# Shaping an antibody Fv against a bacterial cupin domain

The starting design was an antibody Fv that sat across a patch of strands and loops on a cupin domain-containing protein from Alphaproteobacteria. All structures and binding outcomes described here came from a model, and none was measured.

Target: MSKNASMKSTPKQASTEVSNPASADLWLGLQVRAMRKSAGLSLKELAEKAGLSIGMISQIERGAASPSIRSLRQISEALKVPTSLFFQEGDIPPANEIGRIVRNNARRIMMLRQNGVSKELLTPDFSGTVELLLIRLEPGGTSGPEYYTHKGEEAGLVLCGAIKLWVEEDSYILKAGDSFRFKSTLPHRYCSASDEVTEVLWVDTPPYY

Starting Fv: VH: DVQLKQSGPGLVQPSQSLSITCTVSGFSLTNFDVHWVRQSPGKGLEWLGVIFFNGSTKYNAAFISRLTISKDNSKSQVFFKMNSLQANDTGIYYCGREGAFGEIDYWGQGTSVTVSS VL: DIQMTQTTSSLSASLGDRVTISCRASQDIYNFLNWYQQKPDGTVKLLIYYAKNLFSGVPSRFSGSGSGTDYSLTISNLEQEDIATYFCQQSASLPYTFGGGTKLEIK

Predicted structure:
């Protein structure tokens, strides 16, 4: 839909605002509010469609709470917008790099501060069949207590720190150098298993976001 | 708004069965694991078992022969049944929801169970 | 199975005191250590999860510390409502296991 393209270009905020925790939560909340108003929905109507409380939506919109990964997906489904709209814009690449190359200083970033998780998009956009992410977990970072699923398959490599990964009823503590692969339709969740920042190179196919 | 509410009998005769129903609200049993824990005077808190989001179970080895945990997702209910109770099974029995790090983040109010001779 | 040890079974302290309750695991539990408060009426509440994180609604006078096999719960500025039994629990692997508990009384 044409709204998706135009909304990707609208907020050209500096990377400094992304690195400010309060600014990142507020930016995400403003995106949710803008999309809700564009869809003509009240807070109550969005809450009902997303299966979330009115208070939760209100707190998210004001930047007082970050949604979990699952809540963000529920909101995007209720609004009928792609979750890709919740990744902040990076610098515009040179013409010969568009669609191919992502530079370290130009990554699009999603900050889920309440979860202690950030996601950096390492592929140029969401139009291909493969999505590559750098997932960063602060100590105490988590996808949330709820198991979640999506279409496709995913794999990853722990670059530093450690992660505890649940897939169905099994769980694993994976350290730097350990890798994984599983069908994304199997219920899964994860959390930090380290006192240090954990970084995981994470691949989804097809793109989750 | 997460709550776990327990019901079941408080007085049980030796060799009888204990049944407790844990009714949950504020979350879906299809997305969370629910644990059972008891407190006895002689052993403190003791993990009894878990029912996973998908309905599969794991039990403490000491109880596996006489414990059954099941659930009804549509009724938001978890069922605990333990057979062949003896006096040392006297205690308080709790259900609880697993949080993001395996902690039990919300607990039922507890069911006091006395096994009298 | 991972054994959890709380060597102090009971503790008396005065209002306003700082108290520390220790918990030791039989092996590394990677900070998967949680603290619970059981009130005299039997109600149980989570205080601290993943070694150091304060659960929502828990007063900031509660804090957790430690790593590896050695963990502690600290209560600063002790209040009357803190009369309870405190349990540690590991969630690194099933079966989840608990410490024996530390009963806190105000003298």
């Amino acid at each position: 839909m044409s709204k998706n393209a135009s909304m990707k270009s609208t907020p050209k905020q500096a990377s400094t605002e992304v690195s400010n925790p309060a600014s990142a939560d507020l930016w995400l909340g403003l995106q949710v509010r803008a999309m809700r108003k564009s869809a003509g929905l009240s807070l109550k109507e969005l809450a009902e469609k997303a299966g979330l409380s009115i208070g939760m939506i209100s707190q998210i919109e004001r930047g007082a709470a970050s949604p979990s990964i699952r809540s963000l997906r529920q909101i995007s489904e209720a609004l009928k917008v792609p979750t890709s709209l919740f990744f902040q814009e990076g610098d515009i690449p040179p013409a010969n790099e568009i669609g191919r190359i992502v530079r370290n200083n130009a990554r699009r970033i999603m900050m889920l501060r309440q979860n202690g998780v950030s996601k950096e998009l390492l592929t140029p956009d969401f139009s291909g069949t493969v999505e590559l992410l750098l997932i960063r977990l602060e100590p105490g970072g988590t996808s949330g207590p709820e198991y979640y699923t999506h279409k496709g398959e995913e794999a990853g490599l722990v670059l530093c720190g450690a992660i505890k990964l649940w897939v169905e009823e099994d769980s694993y503590i994976l350290k730097a150098g350990d890798s994984f692969r599983f069908k994304s339709t199997l219920p899964h969740r994860y959390c930090s298993a380290s006192d240090e920042v954990t970084e995981v190179l994470w691949v989804d196919t097809p793109p989750y976001y | 708004d997460v709550q776990l509410k327990q019901s079941g009998p408080g007085l049980v005769q030796p060799s009888q069965s204990l049944s407790i129903t844990c009714t949950v609200s504020g979350f879906s049993l299809t997305n969370f694991d629910v644990h059972w824990v008891r407190q006895s005077p002689g052993k403190g808190l003791e993990w009894l078992g878990v029912i996973f989001f998908n309905g599969s179970t794991k039990y403490n080895a000491a109880f596996i022969s006489r414990l059954t945990i099941s659930k009804d997702n549509s009724k938001s209910q978890v069922f605990f049944k333990m057979n062949s109770l003896q006096a040392n099974d006297t205690g308080i029995y709790y259900c609880g929801r697993e949080g993001a790090f395996g902690e039990i983040d919300y607990w039922g109010q507890g069911t006091s169970v006395t096994v009298s001779s | 199975d991972i054994q959890m040890t709380q060597t102090t079974s009971s503790l008396s302290a005065s209002l306003g005191d700082r108290v520390t309750i220790s918990c030791r695991a039989s092996q590394d539990i990677y900070n998967f250590l949680n603290w619970y408060q059981q009130k005299p009426d039997g109600t149980v509440k989570l205080l601290i999860y993943y070694a150091k994180n304060l659960f929502s609604g828990v007063p900031s006078r509660f804090s957790g510390s430690g790593s590896g096999t050695d963990y502690s719960l600290t209560i600063s500025n002790l209040e009357q409502e803190d009369i309870a039994t405190y349990f540690c629990q590991q969630s690194a692997s099933l079966p989840y296991t608990f410490g024996g508990g530390t009963k806190l009384e105000i003298k």

Residues are numbered sequentially along each chain; those labelled heavy or light belong to the antibody.

Heavy CDR-H1 lay along target Pro145 to Tyr147, and CDR-H2 reached target Glu168, Glu169 and Pro187. Heavy Asp33 and Glu98 formed salt bridges with target Arg189, while heavy Phe101 rested on target Gly140, Thr142 and Cys191. The light chain covered target Lys164, Ile173 and Lys175, along with the stretch from Cys191 to Asp195.

## Round 1: heavy p.Phe101Asp and light p.Asn31Glu

This pair was predicted to diminish binding sharply, and the model could not place the Fv with confidence. Heavy Phe101 had covered an uncharged patch, and light Asn31 had hydrogen-bonded to target Asp195. A carboxylate could plausibly have been unwelcome at either site.

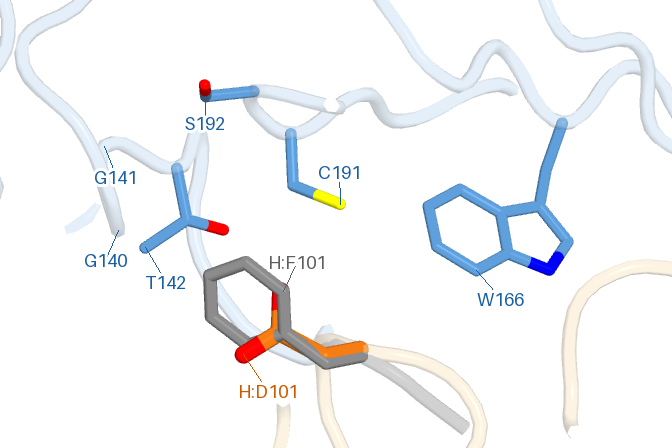
Heavy p.Phe101Asp near target Gly140, Thr142 and Cys191, with the old side chain gray, the new one orange and the target blue. Only one of the repeated predictions is pictured each time, with dashes for its possible hydrogen bonds; the text goes by what most predictions agree on, which may be fewer bonds.

## Round 2: light p.Tyr30Asn

Asparagine left the Fv about as likely to bind, by the model, and was not kept. The tyrosine had touched target Ile173 and Lys175, whereas the smaller amide reached only Ile173, so the Lys175 contact seemed dispensable.

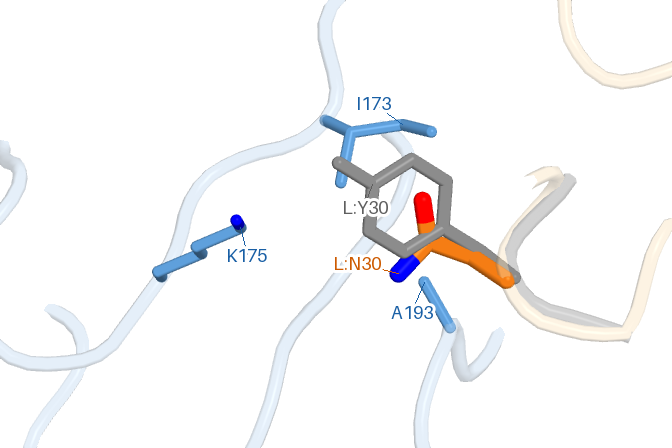
Light p.Tyr30Asn beside target Ile173 and Lys175.

## Round 3: light p.Lys52His

Histidine made little difference to predicted binding, and the incumbent stayed. The lysine's salt bridge to target Asp195 dwindled to a glancing contact, suggesting that this charge pair contributed little.

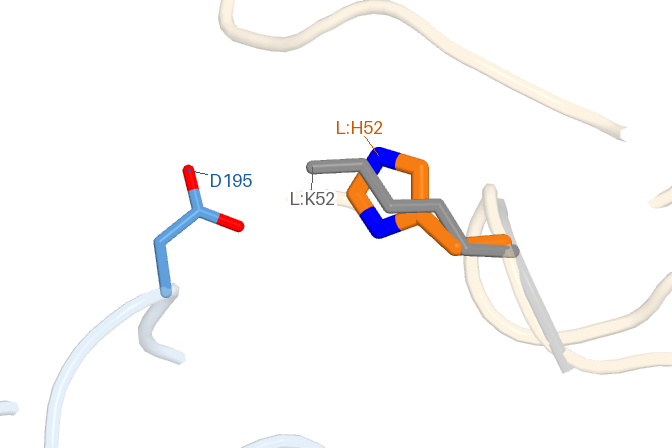
Light p.Lys52His next to target Asp195.

## Round 4: heavy p.Phe32Asn/p.Gly99Pro and light p.Ser91Ile/p.Ser93Met

These substitutions made the Fv far less likely to bind, by the model, with no reliable pose. Heavy Phe32 had rested on target Pro145 and Glu146. Heavy Gly99 and light Ser91 had made backbone hydrogen bonds to target Arg189 and Lys164, respectively, and light Ser93 had only brushed Lys164. Proline may have distorted CDR-H3, but no single cause could be isolated.

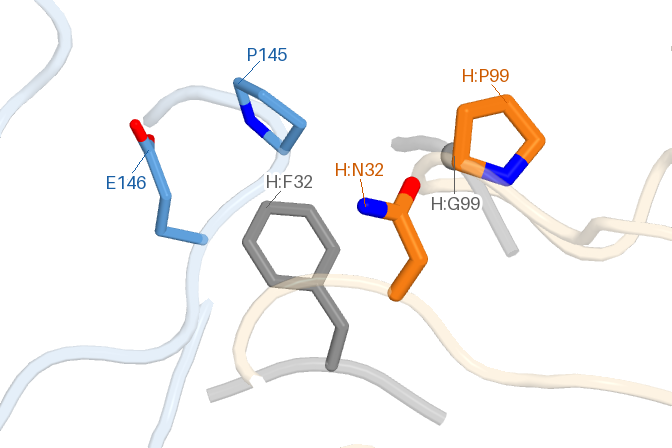
Heavy p.Phe32Asn/p.Gly99Pro with target Pro145 and Glu146.

## Round 5: heavy p.Glu98Asn/p.Gly99Asp

Predicted binding held roughly level, so the incumbent remained. Both positions lost their bonds to target Arg189, and heavy Asn31 lost its backbone bond to target Tyr147. Meanwhile heavy Ser56 and Lys58 gained hydrogen bonds to target Glu169, which may have compensated.

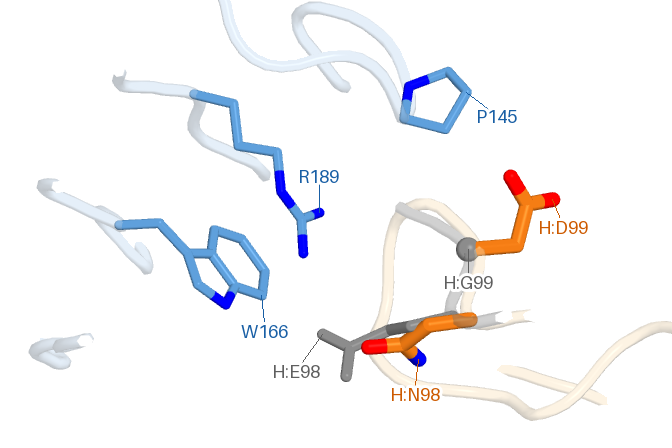
Heavy p.Glu98Asn/p.Gly99Asp near target Pro145, Trp166 and Arg189.

## Round 6: heavy p.Asn31Tyr/p.Asn54Asp/p.Ala100Gly and light p.Ala92Thr

By the model, this combination was less likely to bind. Heavy Asp54 replaced a hydrogen bond to target Glu169 with a close approach of like charges. Heavy Gly100 gave up the alanine's packing against target Thr142 and Pro145 and its backbone bond to Arg189. Either loss might have outweighed heavy Tyr31's move from target Glu146 to a hydrogen bond with Arg70. Light Thr92 preserved the backbone bond to target Lys164.

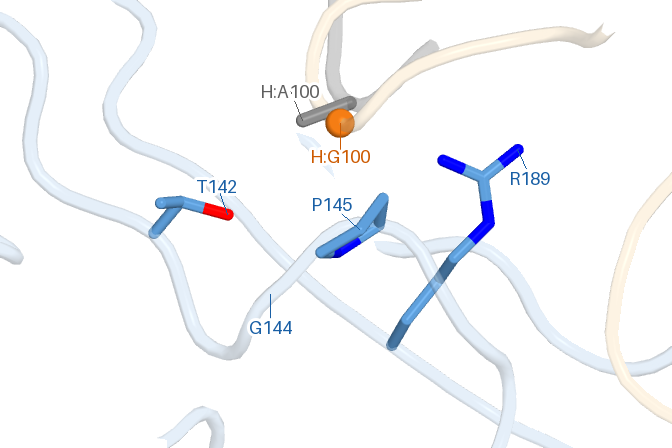
Heavy p.Ala100Gly against target Thr142, Gly144, Pro145 and Arg189.

## Round 7: heavy p.Arg97Lys and light p.Tyr30Ala/p.Phe32Tyr/p.Ser91Gly

Together these were predicted to diminish binding greatly, and no trustworthy pose emerged. Heavy Arg97 had made no consistent target contact, and light position 30 had already tolerated a smaller residue. Light Phe32, however, had been nestled among target Lys164, Ile173, Cys191 and Ala193, where an added hydroxyl might fit poorly. Glycine could also have loosened the backbone at light position 91, which had bonded to Lys164.

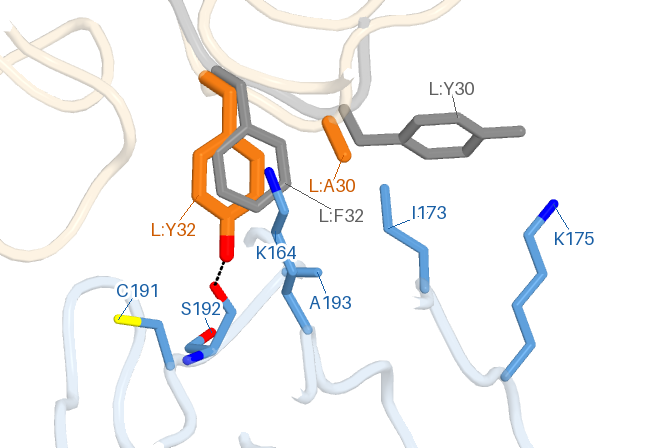
Light p.Tyr30Ala/p.Phe32Tyr among target Lys164, Ile173, Lys175, Cys191 and Ala193.

## Round 8: heavy p.Asn31Lys

Lysine was predicted to boost binding, and this design became the incumbent. It kept the asparagine's packing on target Glu146 and backbone bond to Tyr147, while adding a salt bridge to Glu146. A long, positive side chain appeared to suit this acidic neighbour.

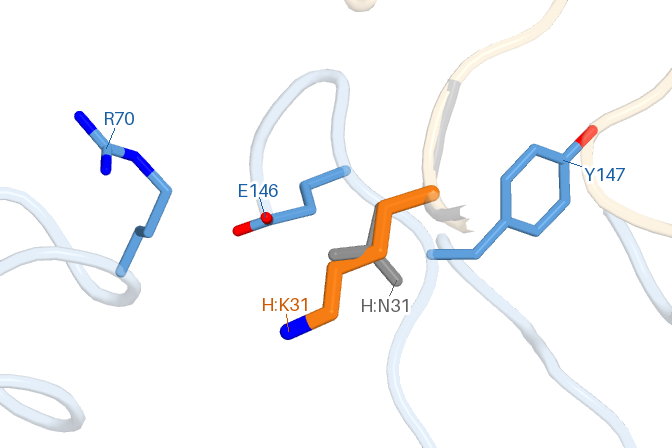
Heavy p.Asn31Lys with target Arg70, Glu146 and Tyr147.

## Round 9: heavy p.Phe52Trp and light p.Asn31Glu

With these two, the Fv was much less likely to bind, by the model. Heavy Trp52 leaned on target Glu169 as the phenylalanine had, although a salt bridge between heavy Lys58 and target Asp170 disappeared. Light Glu31 exchanged a hydrogen bond for a like-charge encounter with target Asp195. Repulsion there would fit round 1 too, but the glutamate was never tried alone.

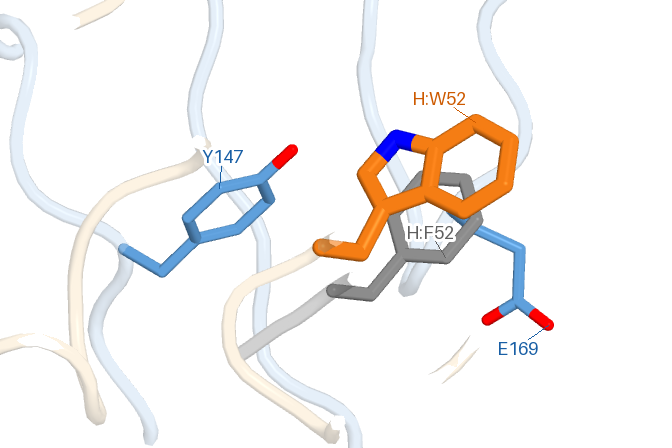
Heavy p.Phe52Trp near target Tyr147 and Glu169.

## Round 10: heavy p.Lys31Gly

Glycine left predicted binding essentially unchanged, and the lysine was retained. The packing and salt bridge with target Glu146 vanished, leaving only the backbone bond to Tyr147. The salt bridge was therefore an incomplete explanation for round 8, and the contacts offered no better one.

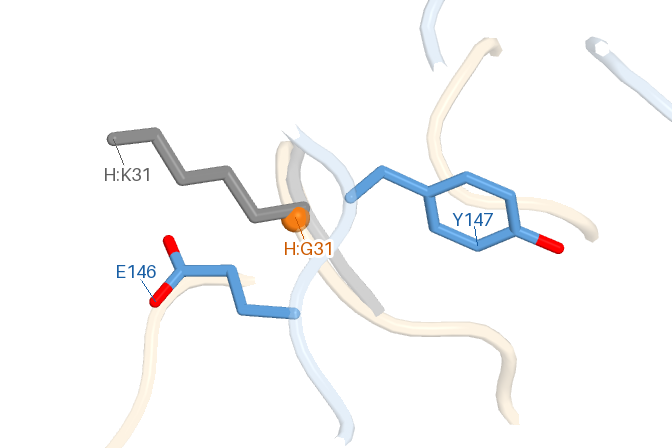
Heavy p.Lys31Gly alongside target Glu146 and Tyr147.

## Round 11: heavy p.Asn54Ser and light p.Tyr50Trp

The Fv became more likely to bind, by the model, and both substitutions were carried forward. Heavy Ser54 maintained the hydrogen bond to target Glu169, and heavy Ser56 added another. Light Tyr50 had touched target Gly140 and bonded to the backbone of Ser192 and Ser194; tryptophan traded those bonds for broader packing across Pro139, Gly140 and Ser192 to Ser194. Either gain may have helped, despite the loss of the salt bridges from heavy Lys31 and Asp33.

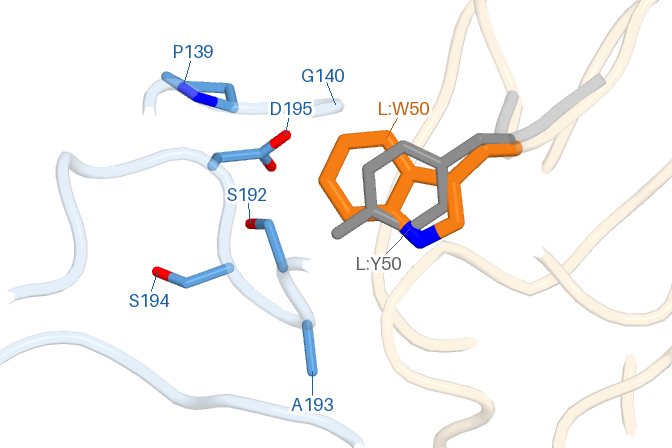
Light p.Tyr50Trp over target Pro139, Gly140 and Ser192 to Asp195.

## Round 12: heavy p.Phe101Asn and light p.Phe32Asn

The two asparagines were predicted to diminish binding severely. Heavy Asn101 retained only target Cys191 of the ring's three partners, and light Asn32 merely grazed target Lys164 and Ile173. Backbone bonds from heavy Ala100 and light Ala92 also went, although heavy Asp33 and light Trp50 gained polar contacts. Small amides probably could not replace the rings' nonpolar surface.

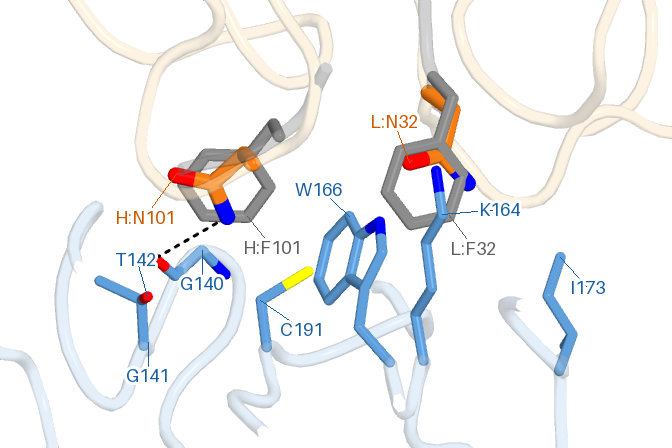
Heavy p.Phe101Asn and light p.Phe32Asn around target Thr142, Lys164, Ile173 and Cys191.

## Round 13: heavy p.Ser54Thr and light p.Phe32Tyr

Each substitution was conservative, yet the pair was predicted to diminish binding. Heavy Thr54 still hydrogen-bonded to target Glu169. Light Tyr32 found the backbone of target Ser192 but lost Ile173 and Cys191, while heavy Lys31 and Gly99 lost their backbone bonds. The hydroxyl may have displaced the ring and shifted the wider interface.

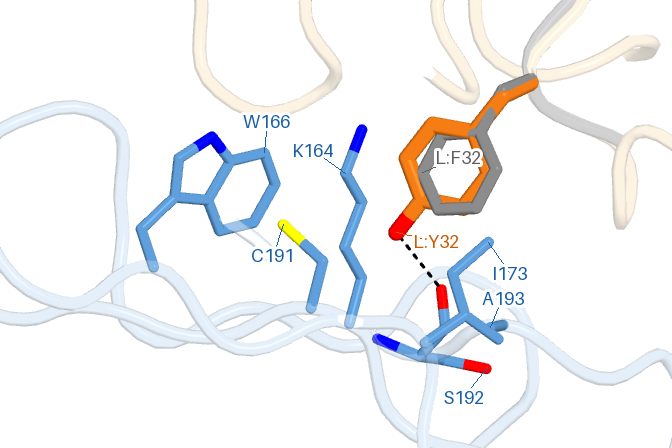
Light p.Phe32Tyr amid target Lys164, Ile173, Cys191, Ser192 and Ala193.

## Round 14: heavy p.Ser56Lys

The model found this variant neither more nor less likely to bind, and the incumbent stood. A salt bridge to target Glu169 replaced the serine's hydrogen bond, apparently an even exchange.

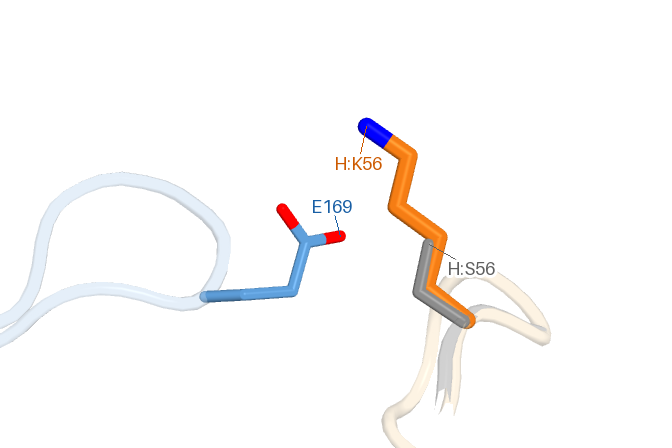
Heavy p.Ser56Lys beside target Glu169.

## Round 15: heavy p.Phe52Leu/p.Phe101Leu and light p.Lys52Phe/p.Ser91Asp

This set was far less likely to bind, by the model. Heavy Leu52 still touched target Glu169, and light Asp91 kept the backbone bond to target Lys164. Heavy Leu101 no longer reached target Thr142, and light Phe52 forfeited the salt bridge to target Asp195. Since that bridge had been expendable in round 3, poorer filling at heavy position 101 was one plausible contributor.

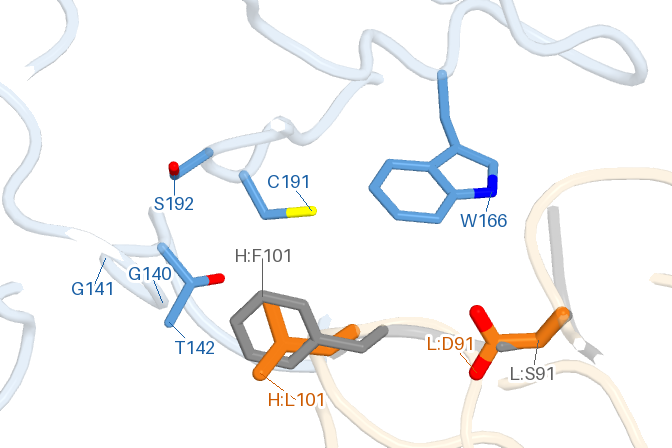
Heavy p.Phe101Leu and light p.Ser91Asp, with target Gly140, Thr142, Trp166 and Cys191.

## Round 16: heavy p.Phe53Leu/p.Ala100Leu/p.Phe101Tyr and light p.Phe32Val

These four were predicted to diminish binding heavily, leaving the pose uncertain. Heavy Phe53 had lain against target Tyr147, Glu168 and Pro187, and heavy Ala100 against Thr142, Gly144 and Pro145. Larger residues at heavy positions 100 and 101 may have crowded the target, while valine probably underfilled the space around light position 32.

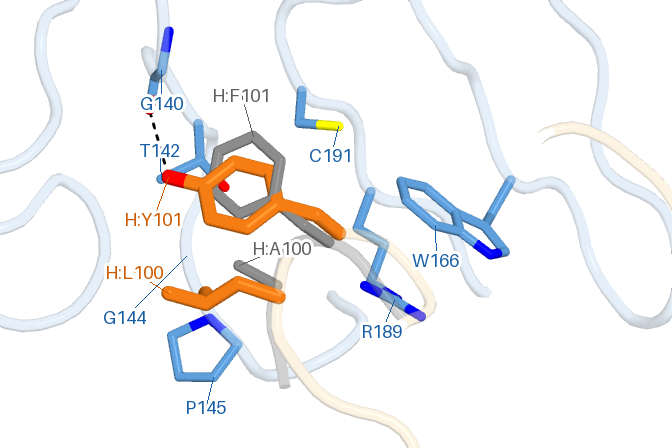
Heavy p.Ala100Leu/p.Phe101Tyr near target Gly140, Thr142, Pro145, Arg189 and Cys191.

## Round 17: heavy p.Phe53His/p.Ser56Lys and light p.Tyr30Trp/p.Ser93Trp

This combination was predicted to boost binding and replaced the incumbent. Heavy His53 preserved the phenylalanine's three contacts, and heavy Lys56 again paired with target Glu169. Light Trp30 lost the tyrosine's hydrogen bond to target Lys175 but extended its packing to Ala162, while light Trp93 reached target Ile173, which the serine had not. Because heavy Lys56 alone had been neutral, the added nonpolar coverage was an attractive, though unisolated, explanation.

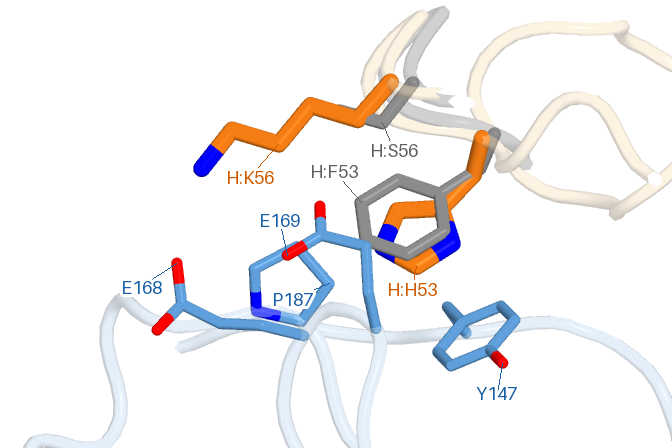
Heavy p.Phe53His/p.Ser56Lys with target Tyr147, Glu168, Glu169 and Pro187.

## The resulting design

The best design came from round 17 and carried heavy p.Asn31Lys/p.Phe53His/p.Asn54Ser/p.Ser56Lys and light p.Tyr30Trp/p.Tyr50Trp/p.Ser93Trp. By the model, it was far more likely to bind than the starting Fv, and its interface was confidently placed.

Final Fv: VH: DVQLKQSGPGLVQPSQSLSITCTVSGFSLTKFDVHWVRQSPGKGLEWLGVIFHSGKTKYNAAFISRLTISKDNSKSQVFFKMNSLQANDTGIYYCGREGAFGEIDYWGQGTSVTVSS VL: DIQMTQTTSSLSASLGDRVTISCRASQDIWNFLNWYQQKPDGTVKLLIYWAKNLFSGVPSRFSGSGSGTDYSLTISNLEQEDIATYFCQQSAWLPYTFGGGTKLEIK

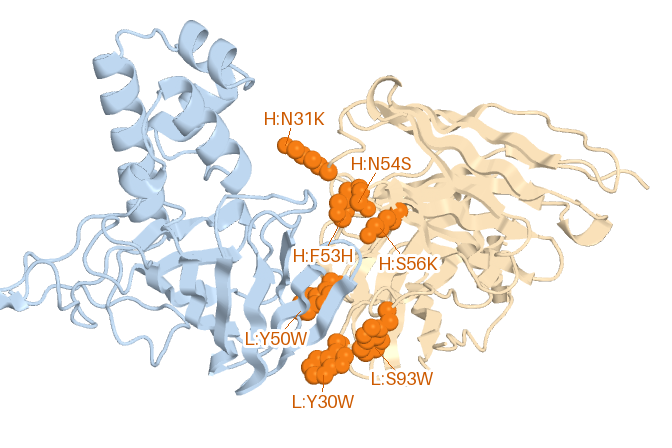
The final complex, with the target pale blue, the Fv pale orange and the side chains that differ from the start as orange spheres.

## What this target wants from a binder

The predictions favored phenylalanine at heavy 101 and light 32, packed on the surface around target Cys191. Every design that replaced either fared worse, though always alongside other substitutions. They also favored keeping a compact alanine at heavy 100 and a ring at heavy 53. Around this core, the preferred designs carried tryptophans at light 30, 50 and 93, covering target Ile173 and the loops at Pro139 and Ala193.

Facing the target's acidic residues, the predictions favored neutral or positive partners: lysine or glycine at heavy 31, serine at heavy 54, serine or lysine at heavy 56, and asparagine at light 31. Individual salt bridges were often expendable. The changes to avoid, on this computed evidence, were carboxylates beside target Glu169 or Asp195 and any shrinking or hydroxylation of the two central phenylalanines.